Fitting a minibinder to a DUF3231 family protein

This site on a DUF3231 family protein from Bacillales poses a problem of mixed chemistry. Its helices and loops present aromatic rings and greasy side chains interspersed with polar and charged groups, and a binder has to cover the former without stranding the latter. All structures and binding effects described here are computed; none has been measured.

The target sequence is: MTTLEKTHLTATEMGKLWATHVSNTMATCVISHFLKHVDDPEIKKIVEYASGLCGEIIQDIETIFQQADFPIPVGFTDQDVNLEAPRLFEDEFYLHYLQYSGKAGMSIYSVAVPLVTRKDIRDFFIRRLYDTAKLAAMVNDALIQKGALMNAPVIQPPTGVHFVEN

The starting binder, an 80-residue miniprotein, is: GRPSFPPEELQRLLQGMVKNGDNPPPVIERLREILEEENKDDPRYERMREMAESVPDFDPDERAQFIEHLAALLLILLRP

A model of the two together, with the target as the first chain:
Amino acid sequence: MTTLEKTHLTATEMGKLWATHVSNTMATCVISHFLKHVDDPEIKKIVEYASGLCGEIIQDIETIFQQADFPIPVGFTDQDVNLEAPRLFEDEFYLHYLQYSGKAGMSIYSVAVPLVTRKDIRDFFIRRLYDTAKLAAMVNDALIQKGALMNAPVIQPPTGVHFVEN
Amino acid sequence: GRPSFPPEELQRLLQGMVKNGDNPPPVIERLREILEEENKDDPRYERMREMAESVPDFDPDERAQFIEHLAALLLILLRP
């Protein structure tokens, strides 16, 4: 970097990166347990995509903290999950779980973009918003195929009788 | 084995929250009971209590993600 200010973090940047890191380390632990028990091969691929995305997000954030000479946040690790716990959920639950966290993630990343000042942090949140939207699309498509998407009310199209109102 | 509190209630609350897209307050309240009253001296839960103290400072969507993951981790911990 050409200036020292481009390696430092604002309070907002640190807070957003920290919260995202914590949440993704927790998600990694949970998804590790999901991966031990998922049977449906289509759902398994989606869960694997989510696992890989969490790892990439964590690595990017840790690199940003290292470059700013900040301690890497502790986060959650494999010591915080009992991977020998038996199956707790049906495979369809994993889709709902990822849909919930994905909706929240897209909101978090999109709101972070105008709140951060460093270009590399802004670009990180833009990229991860895109990646999370791809996950959300995969999850929604799987839910639709399985008939499990929560129904929203449909809007009837207007009737064709329009000459009456001229 | 592990103490038998009714993990089924937390599981039901979590499943309802994620399936309906609900806000997390009922899950938050149940988590507080588990962490502050039922398992206050367990070192594994001490980290989770410390992290849960940050929840009031999170934006609503950060809180929702955190609570979803914390509930799932506790359910995994509470199984034998």
């Amino acid at each position: 970097m050409t200036t020292l200010e481009k390696t430092h973090l604002t309070a907002t940047e640190m807070g957003k990166l920290w919260a995202t890191h914590v949440s993704n380390t927790m998600a990694t632990c949970v998804i590790s347990h999901f991966l031990k028990h998922v049977d449906d091969p289509e759902i398994k691929k989606i869960v694997e995509y989510a696992s890989g995305l969490c790892g990439e997000i964590i690595q990017d954030i840790e690199t940003i903290f290292q470059q700013a000479d900040f301690p890497i946040p502790v986060g959650f690790t494999d010591q915080d999950v009992n991977l020998e716990a038996p199956r707790l959920f049906e495979d369809e639950f994993y889709l709902h779980y990822l849909q919930y966290s994905g909706k929240a993630g897209m909101s978090i990343y999109s709101v972070a973009v105008p709140l951060v000042t460093r270009k590399d942090i802004r670009d990180f949140f833009i990229r991860r918003l895109y990646d999370t939207a791809k996950l959300a699309a995969m999850v929604n498509d799987a839910l639709i195929q399985k008939g499990a998407l929560m129904n929203a009310p449909v809007i009837q199209p207007p009737t064709g009788v329009h000459f009456v109102e001229n | 084995g592990r103490p038998s509190f009714p993990p089924e209630e937390l599981q039901r609350l979590l499943q309802g929250m994620v399936k309906n897209g609900d806000n997390p307050p009922p899950v938050i309240e149940r988590l507080r009971e588990i962490l502050e009253e039922e398992n206050k001296d367990d070192p594994r839960y001490e980290r989770m209590r410390e992290m849960a103290e940050s929840v009031p400072d999170f934006d609503p969507d950060e809180r929702a993600q955190f609570i979803e993951h914390l509930a799932a981790l506790l359910l995994i911990l509470l199984r034998p």

Each step changes the current lead, which at first is this starting binder.

The binder's Ile76, in helix 4, rests against the target's His33 and Leu88. Would changing isoleucine 76 to phenylalanine be expected to raise or lower binding? Lower it sharply, most likely. No reliable bound arrangement emerges, perhaps because the rigid ring is too bulky for this space.

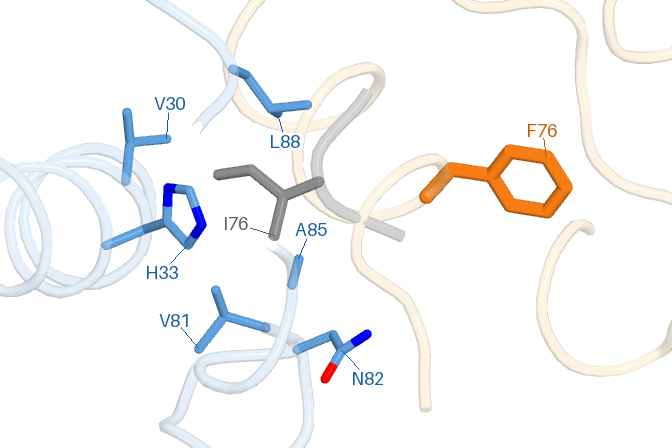
Isoleucine 76 to phenylalanine, overlaid on the earlier pose near target His33 and Leu88, with the old side chain gray, the new one orange and target residues blue. These views use one predicted model apiece and draw its polar contacts as dashes; the text follows the consensus of the predictions, so the two can differ.

Arg79, in the binder's tail, leans on target Leu88. What's the verdict on arginine 79 to alanine? Favorable: stronger predicted binding. Alanine keeps Leu88 and adds the target's Pro86, suggesting that a small nonpolar group suits this loop better than a long charged one. This becomes the current lead.

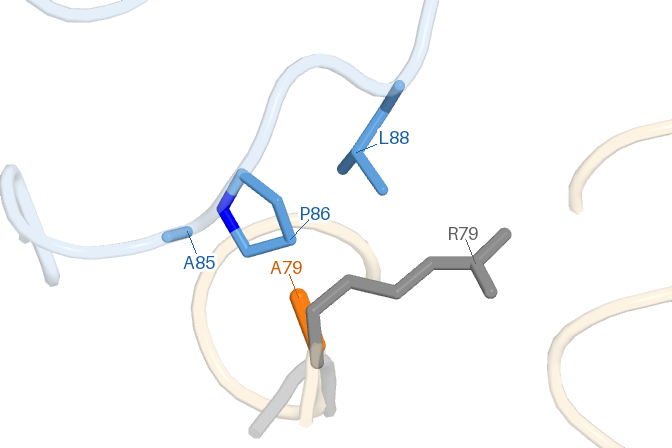
Arginine 79 to alanine, beside target Ala85, Pro86 and Leu88.

In binder helix 1, Gln15 touches target Phe93, while the binder's Ile76 now meets His33, Asn82 and Leu88. Suppose someone changed glutamine 15 to lysine and isoleucine 76 to phenylalanine. Would that be an upgrade? No, a large predicted downgrade, with no trustworthy placement on the target. The phenylalanine did as much alone, so little can be said about the lysine.

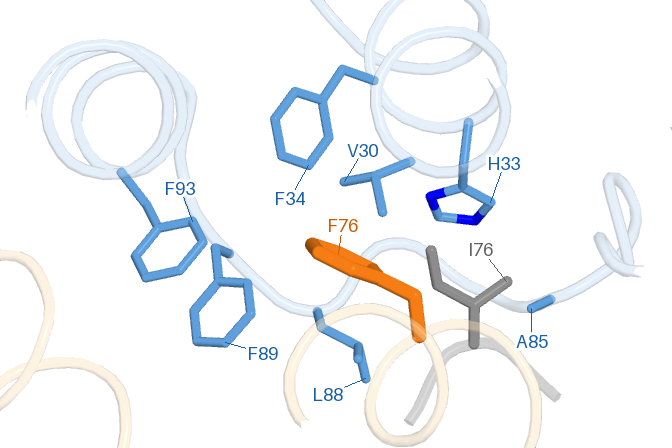
Isoleucine 76 to phenylalanine, near target His33, Leu88 and Phe89.

On binder helix 4, Glu68 lies against target Tyr97, Tyr100 and Ser101, its backbone hydrogen-bonding to Tyr97, and Leu75 touches Phe89. Should glutamate 68 to alanine with leucine 75 to asparagine raise or lower binding? Lower it, most likely. Alanine retains only Tyr100, and asparagine offers Phe89 a polar amide instead of hydrocarbon. Either could be responsible.

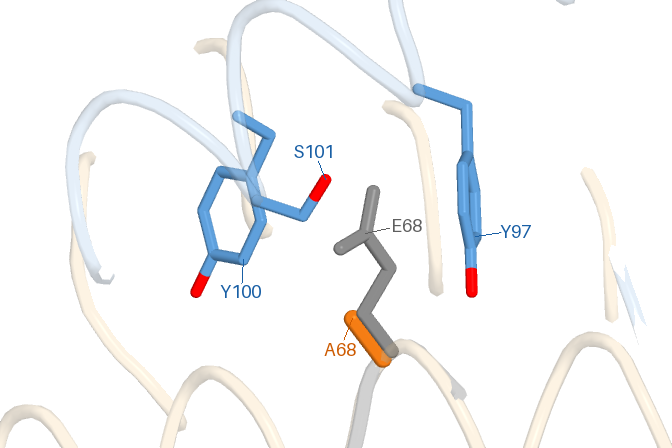
Glutamate 68 to alanine, beside target Tyr97, Tyr100 and Ser101.

The binder's loop residue Arg44 touches target Asp80, and its helix 4 Leu73 nestles among Cys29, Val30, Phe76 and Val81. What's the verdict on arginine 44 to tyrosine with leucine 73 to glutamate? Unfavorable: far weaker predicted binding, and no dependable model of the complex. Burying a carboxylate in that greasy pocket is a plausible cause, though the tyrosine may contribute.

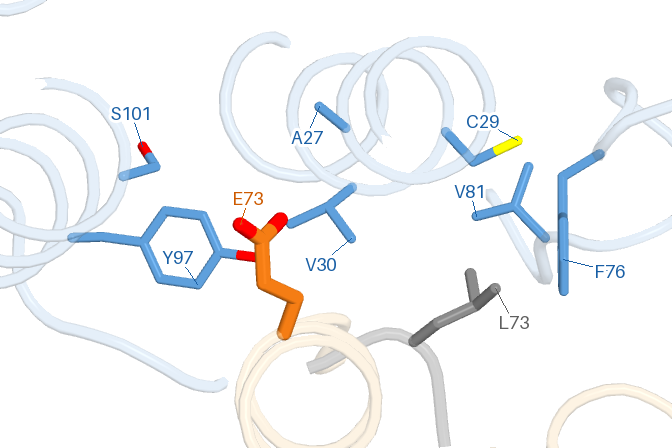
Leucine 73 to glutamate, overlaid on the earlier pose among target Cys29, Val30, Phe76 and Val81.

With alanine now at position 79, the binder's Ile76 sits against target His33, Asn82 and Leu88. Would isoleucine 76 to phenylalanine alone be an upgrade here? No, a large predicted downgrade. The ring turns up against the target's Phe76 and Asp80, away from isoleucine's partners, again suggesting that it fits the original space poorly.

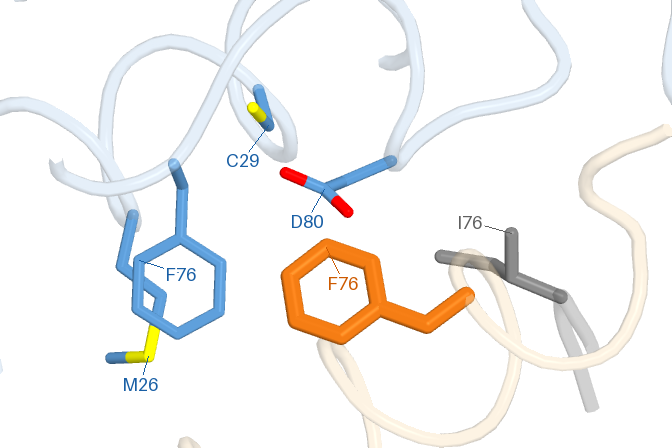
Isoleucine 76 to phenylalanine near target Phe76 and Asp80, with the old binder overlaid on the new pose.

In binder helix 4, Phe66 covers target Ala19, Val22, Ser23 and Met26, while Leu77 only grazes Asn82. Would phenylalanine 66 to histidine with leucine 77 to glycine be expected to raise or lower binding? Raise it, most likely. Histidine keeps Ser23 and Met26, and glycine remains marginal. A more polar ring may suit the serine, but the contacts don't explain the gain, and neither change is tested alone. Both pass into the current lead.

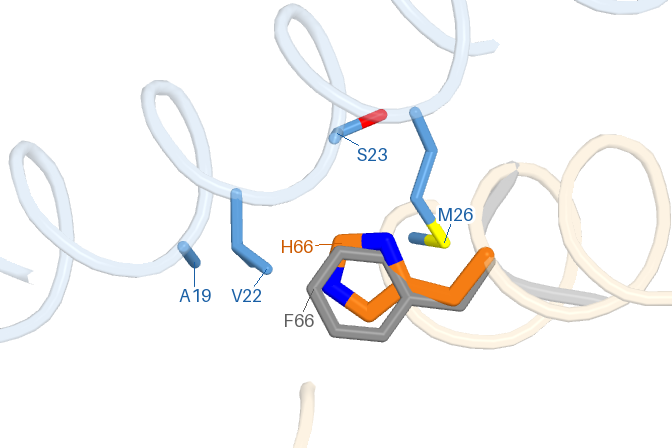
Phenylalanine 66 to histidine, beside target Ala19, Val22, Ser23 and Met26.

The binder's Met17, in helix 1, lies on target Tyr100. Its Arg47, in helix 3, touches Gly75 and Phe76 and forms a salt bridge with Asp80. What's the verdict on methionine 17 to glutamate with arginine 47 to lysine? Unfavorable: much weaker predicted binding. Lysine preserves the salt bridge and hydrogen-bonds to the Gly75 backbone, but glutamate finds no stable partner. Suspicion falls on the lost cover for Tyr100, without clearing the lysine.

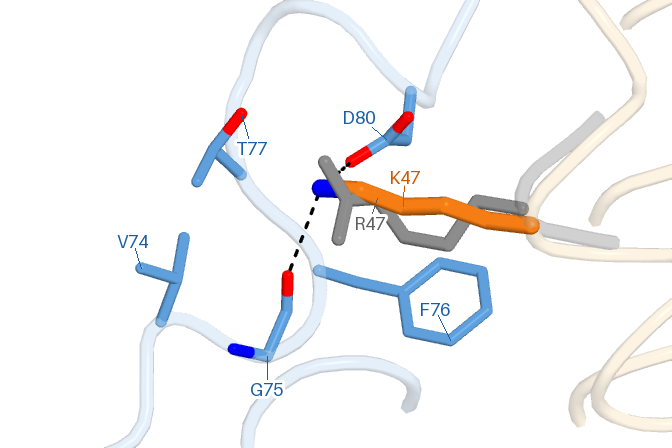
Arginine 47 to lysine, near target Gly75, Phe76 and Asp80.

Suppose someone paired methionine 17 to glutamate with histidine 66 to phenylalanine, replacing the binder residues that touch target Tyr100 and, respectively, Ser23 and Met26. Would that be an upgrade? No, a large predicted downgrade. Phenylalanine meets Val22 and Met26, while glutamate again makes no lasting contact and the binder's Gln11 loses Leu88 and Phe89. The shared glutamate is the likelier culprit, since earlier leads accommodate Phe66.

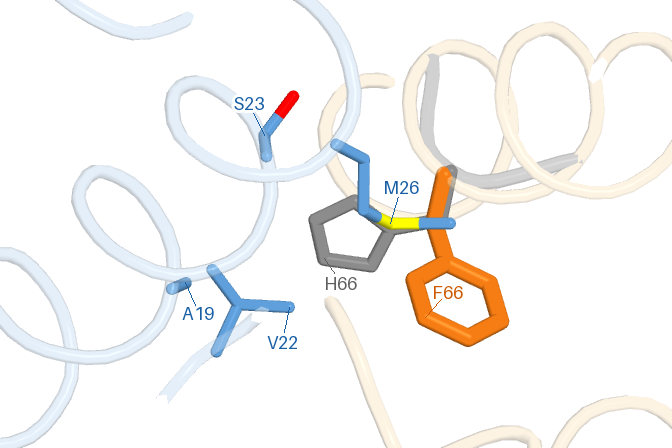
Histidine 66 to phenylalanine, beside target Val22, Ser23 and Met26.

On binder helix 4, Leu70 touches target Met26 and Leu75 touches Phe89. Should leucine 70 to glutamate with leucine 75 to glycine raise or lower binding? Lower it greatly, most likely, as no convincing complex forms. Both changes remove hydrophobic surface, and glycine may also loosen the helix; their shares cannot be separated.

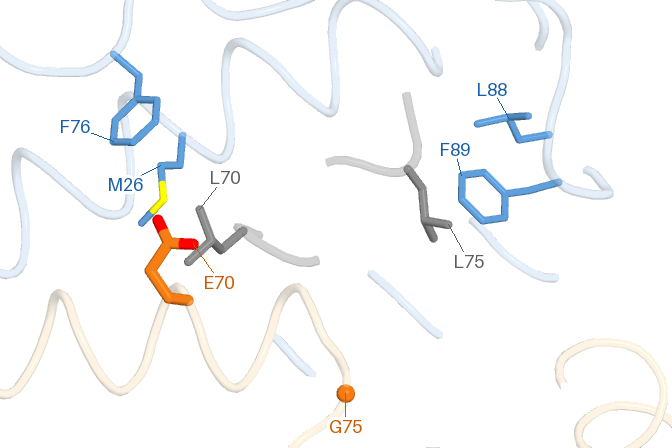
Leucine 70 to glutamate and leucine 75 to glycine, overlaid on the earlier pose near target Met26 and Phe89.

The binder's Arg47 pairs with target Asp80, while its Asp61, in helix 4, hydrogen-bonds to Ser107 and touches Ala104 and Ile108. What's the verdict on arginine 47 to lysine with aspartate 61 to alanine? Unfavorable: weaker predicted binding. Alanine keeps Ala104 and Ile108 but loses Ser107, and this time lysine has no consistent contact. Either lost polar link could matter; lysine appears a less dependable partner than arginine.

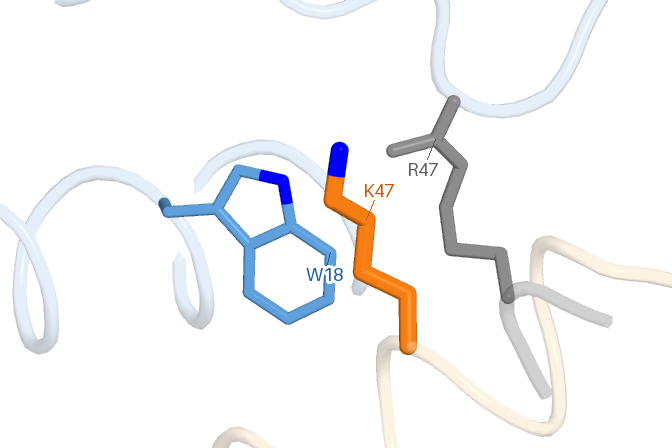
Arginine 47 to lysine, with target Trp18 drawn and the old binder overlaid on the new pose.

Val18, in binder helix 1, fits against target Phe93, His96 and Tyr100, and the binder's Leu70 against Met26. Would valine 18 to tyrosine with leucine 70 to phenylalanine be an upgrade? No, a large predicted downgrade. Both rings keep the old partners, with tyrosine adding Tyr97 and phenylalanine adding the target's Phe76. However, the binder's Lys19, Arg47 and Met51 each lose a contact, so the extra bulk may be displacing neighbors.

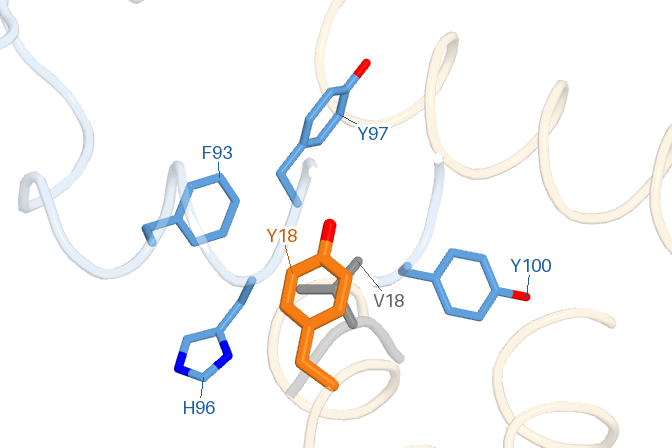
Valine 18 to tyrosine, among target Phe93, His96, Tyr97 and Tyr100.

The binder's Glu68 lies along target Tyr97 and Tyr100, and its Leu73 fills the pocket around Met26, Val30 and Phe76. Would glutamate 68 to serine with leucine 73 to glutamate be expected to raise or lower binding? Lower it steeply, most likely. The model finds no secure placement, as with the earlier glutamate at 73. Buried charge is again the suspect, though this change is never tested alone.

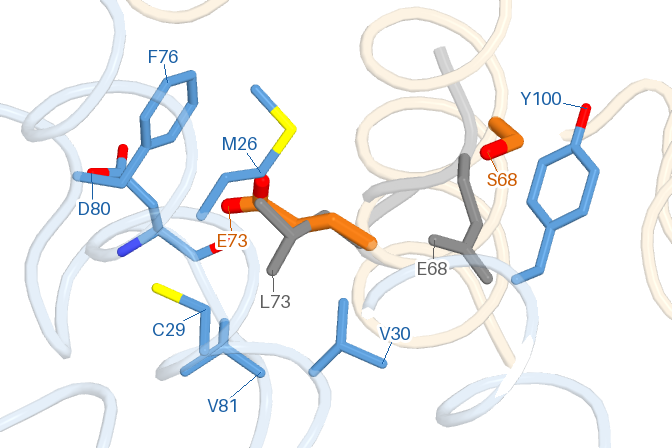
Leucine 73 to glutamate and glutamate 68 to serine, with target Met26, Val30, Phe76 and Tyr100.

The binder's His66 touches target Ser23 and Met26, and its Ile76 touches His33, Asn82 and Leu88. What's the verdict on histidine 66 to arginine with isoleucine 76 to leucine? Unfavorable: far weaker predicted binding. Arginine keeps only Met26, while leucine meets His33, Ala85 and Leu88 and hydrogen-bonds to Asn82 through its backbone. Several binder contacts with Ala19 and Val22 disappear, perhaps disturbed by the long charged arginine, but leucine's shape could also matter.

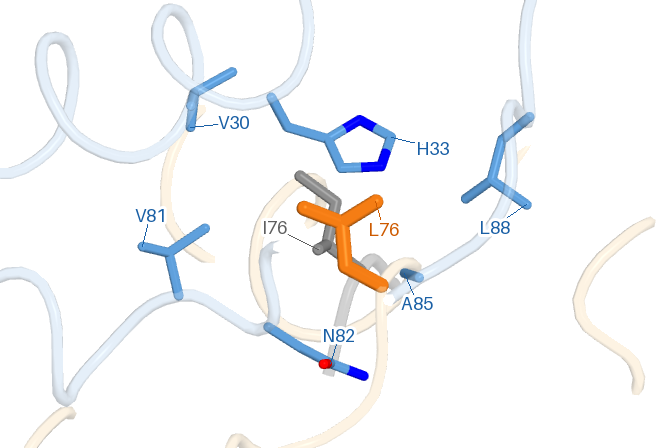
Isoleucine 76 to leucine, near target His33, Asn82, Ala85 and Leu88.

Pro80, at the binder's tip, just brushes target Pro86. Suppose someone changed proline 80 to serine. Would that be an upgrade? No, more of a wash in the prediction. Serine hydrogen-bonds to the target's Asn82, but such a bond at a chain end may gain little over bonding to water. Proline stays.

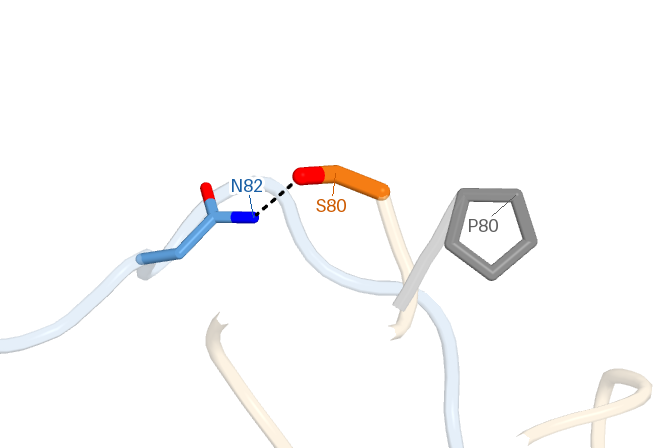
Proline 80 to serine, beside target Asn82.

The binder's Arg47 lies on target Gly75 and Phe76, its charge matched by Asp80. Should arginine 47 to glutamate raise or lower binding? Lower it considerably, most likely. Glutamate holds no steady contact, the binder shifts, and its Met51 loses the target's Met26 and Phe76. Replacing attraction to Asp80 with repulsion is the probable cause.

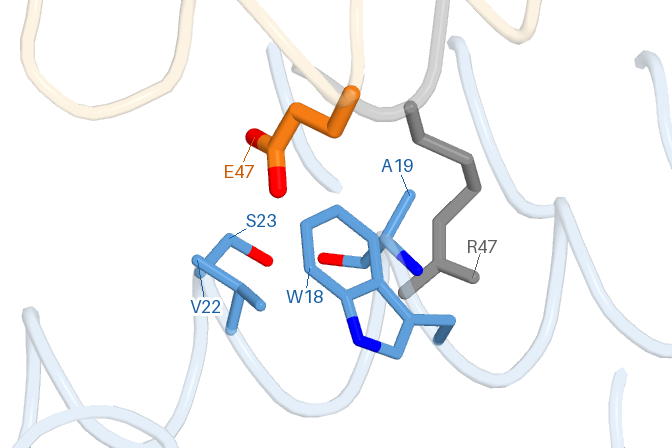
Arginine 47 to glutamate, with target Trp18, Ala19, Val22 and Ser23 drawn and the old binder overlaid on the new pose.

Met48, in binder helix 3, makes only glancing contact with target Phe76 and Asp80. What's the verdict on methionine 48 to valine? Indifferent: no real change in predicted binding. Valine still skims Phe76, so this position seems peripheral. Methionine stays.

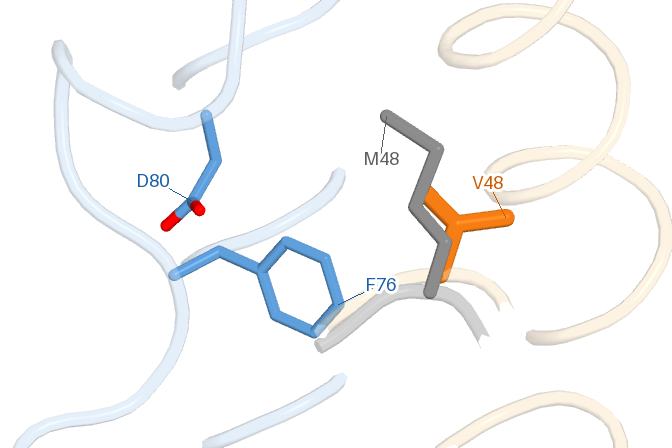
Methionine 48 to valine, near target Phe76 and Asp80.

The best design overall carries arginine 79 to alanine, phenylalanine 66 to histidine and leucine 77 to glycine. It is predicted to bind better than the starting binder, with a confidently modelled interface.

Its sequence is: GRPSFPPEELQRLLQGMVKNGDNPPPVIERLREILEEENKDDPRYERMREMAESVPDFDPDERAQHIEHLAALLLIGLAP

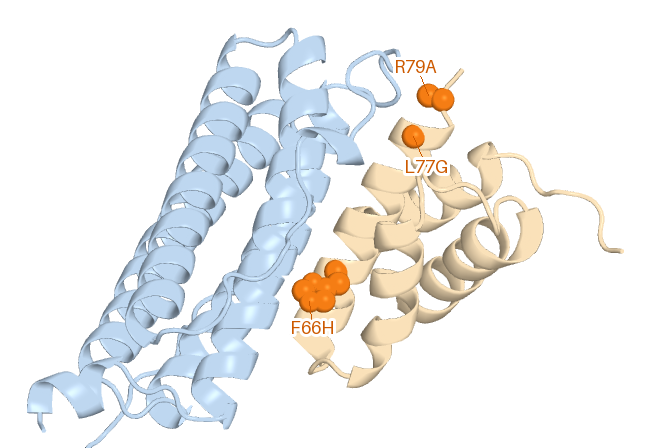
The final complex, with the target pale blue, the binder pale orange and side chains that differ from the start as orange spheres.

What does this target want from a binder? The predictions favor a helix 4 bearing moderately sized hydrophobic side chains: Leu70 on target Met26, Leu73 in the Val30 pocket, Leu75 on Phe89 and Ile76 between His33 and Leu88. On helix 1, they favor Met17 and compact Val18 against the aromatic patch around target Tyr100. Of these positions, only 76 is tested alone.

Around that core, the modelled interface uses binder Arg47 to pair with target Asp80, Asp61 to hydrogen-bond with Ser107, and Glu68 to lie along the tyrosines. Binder Gln65 and His69, and the salt bridges from Asp59 and Glu62 to target Lys16, also take part but are never varied. The predictions favor a small side chain at binder position 79, and histidine at 66 together with glycine at 77, while 48 and 80 tolerate the substitutes tried. They argue against phenylalanine at 76 and negative charge at 47 and, less directly, against glutamate at 17, 70 or 73 and larger rings at 18 and 70 together.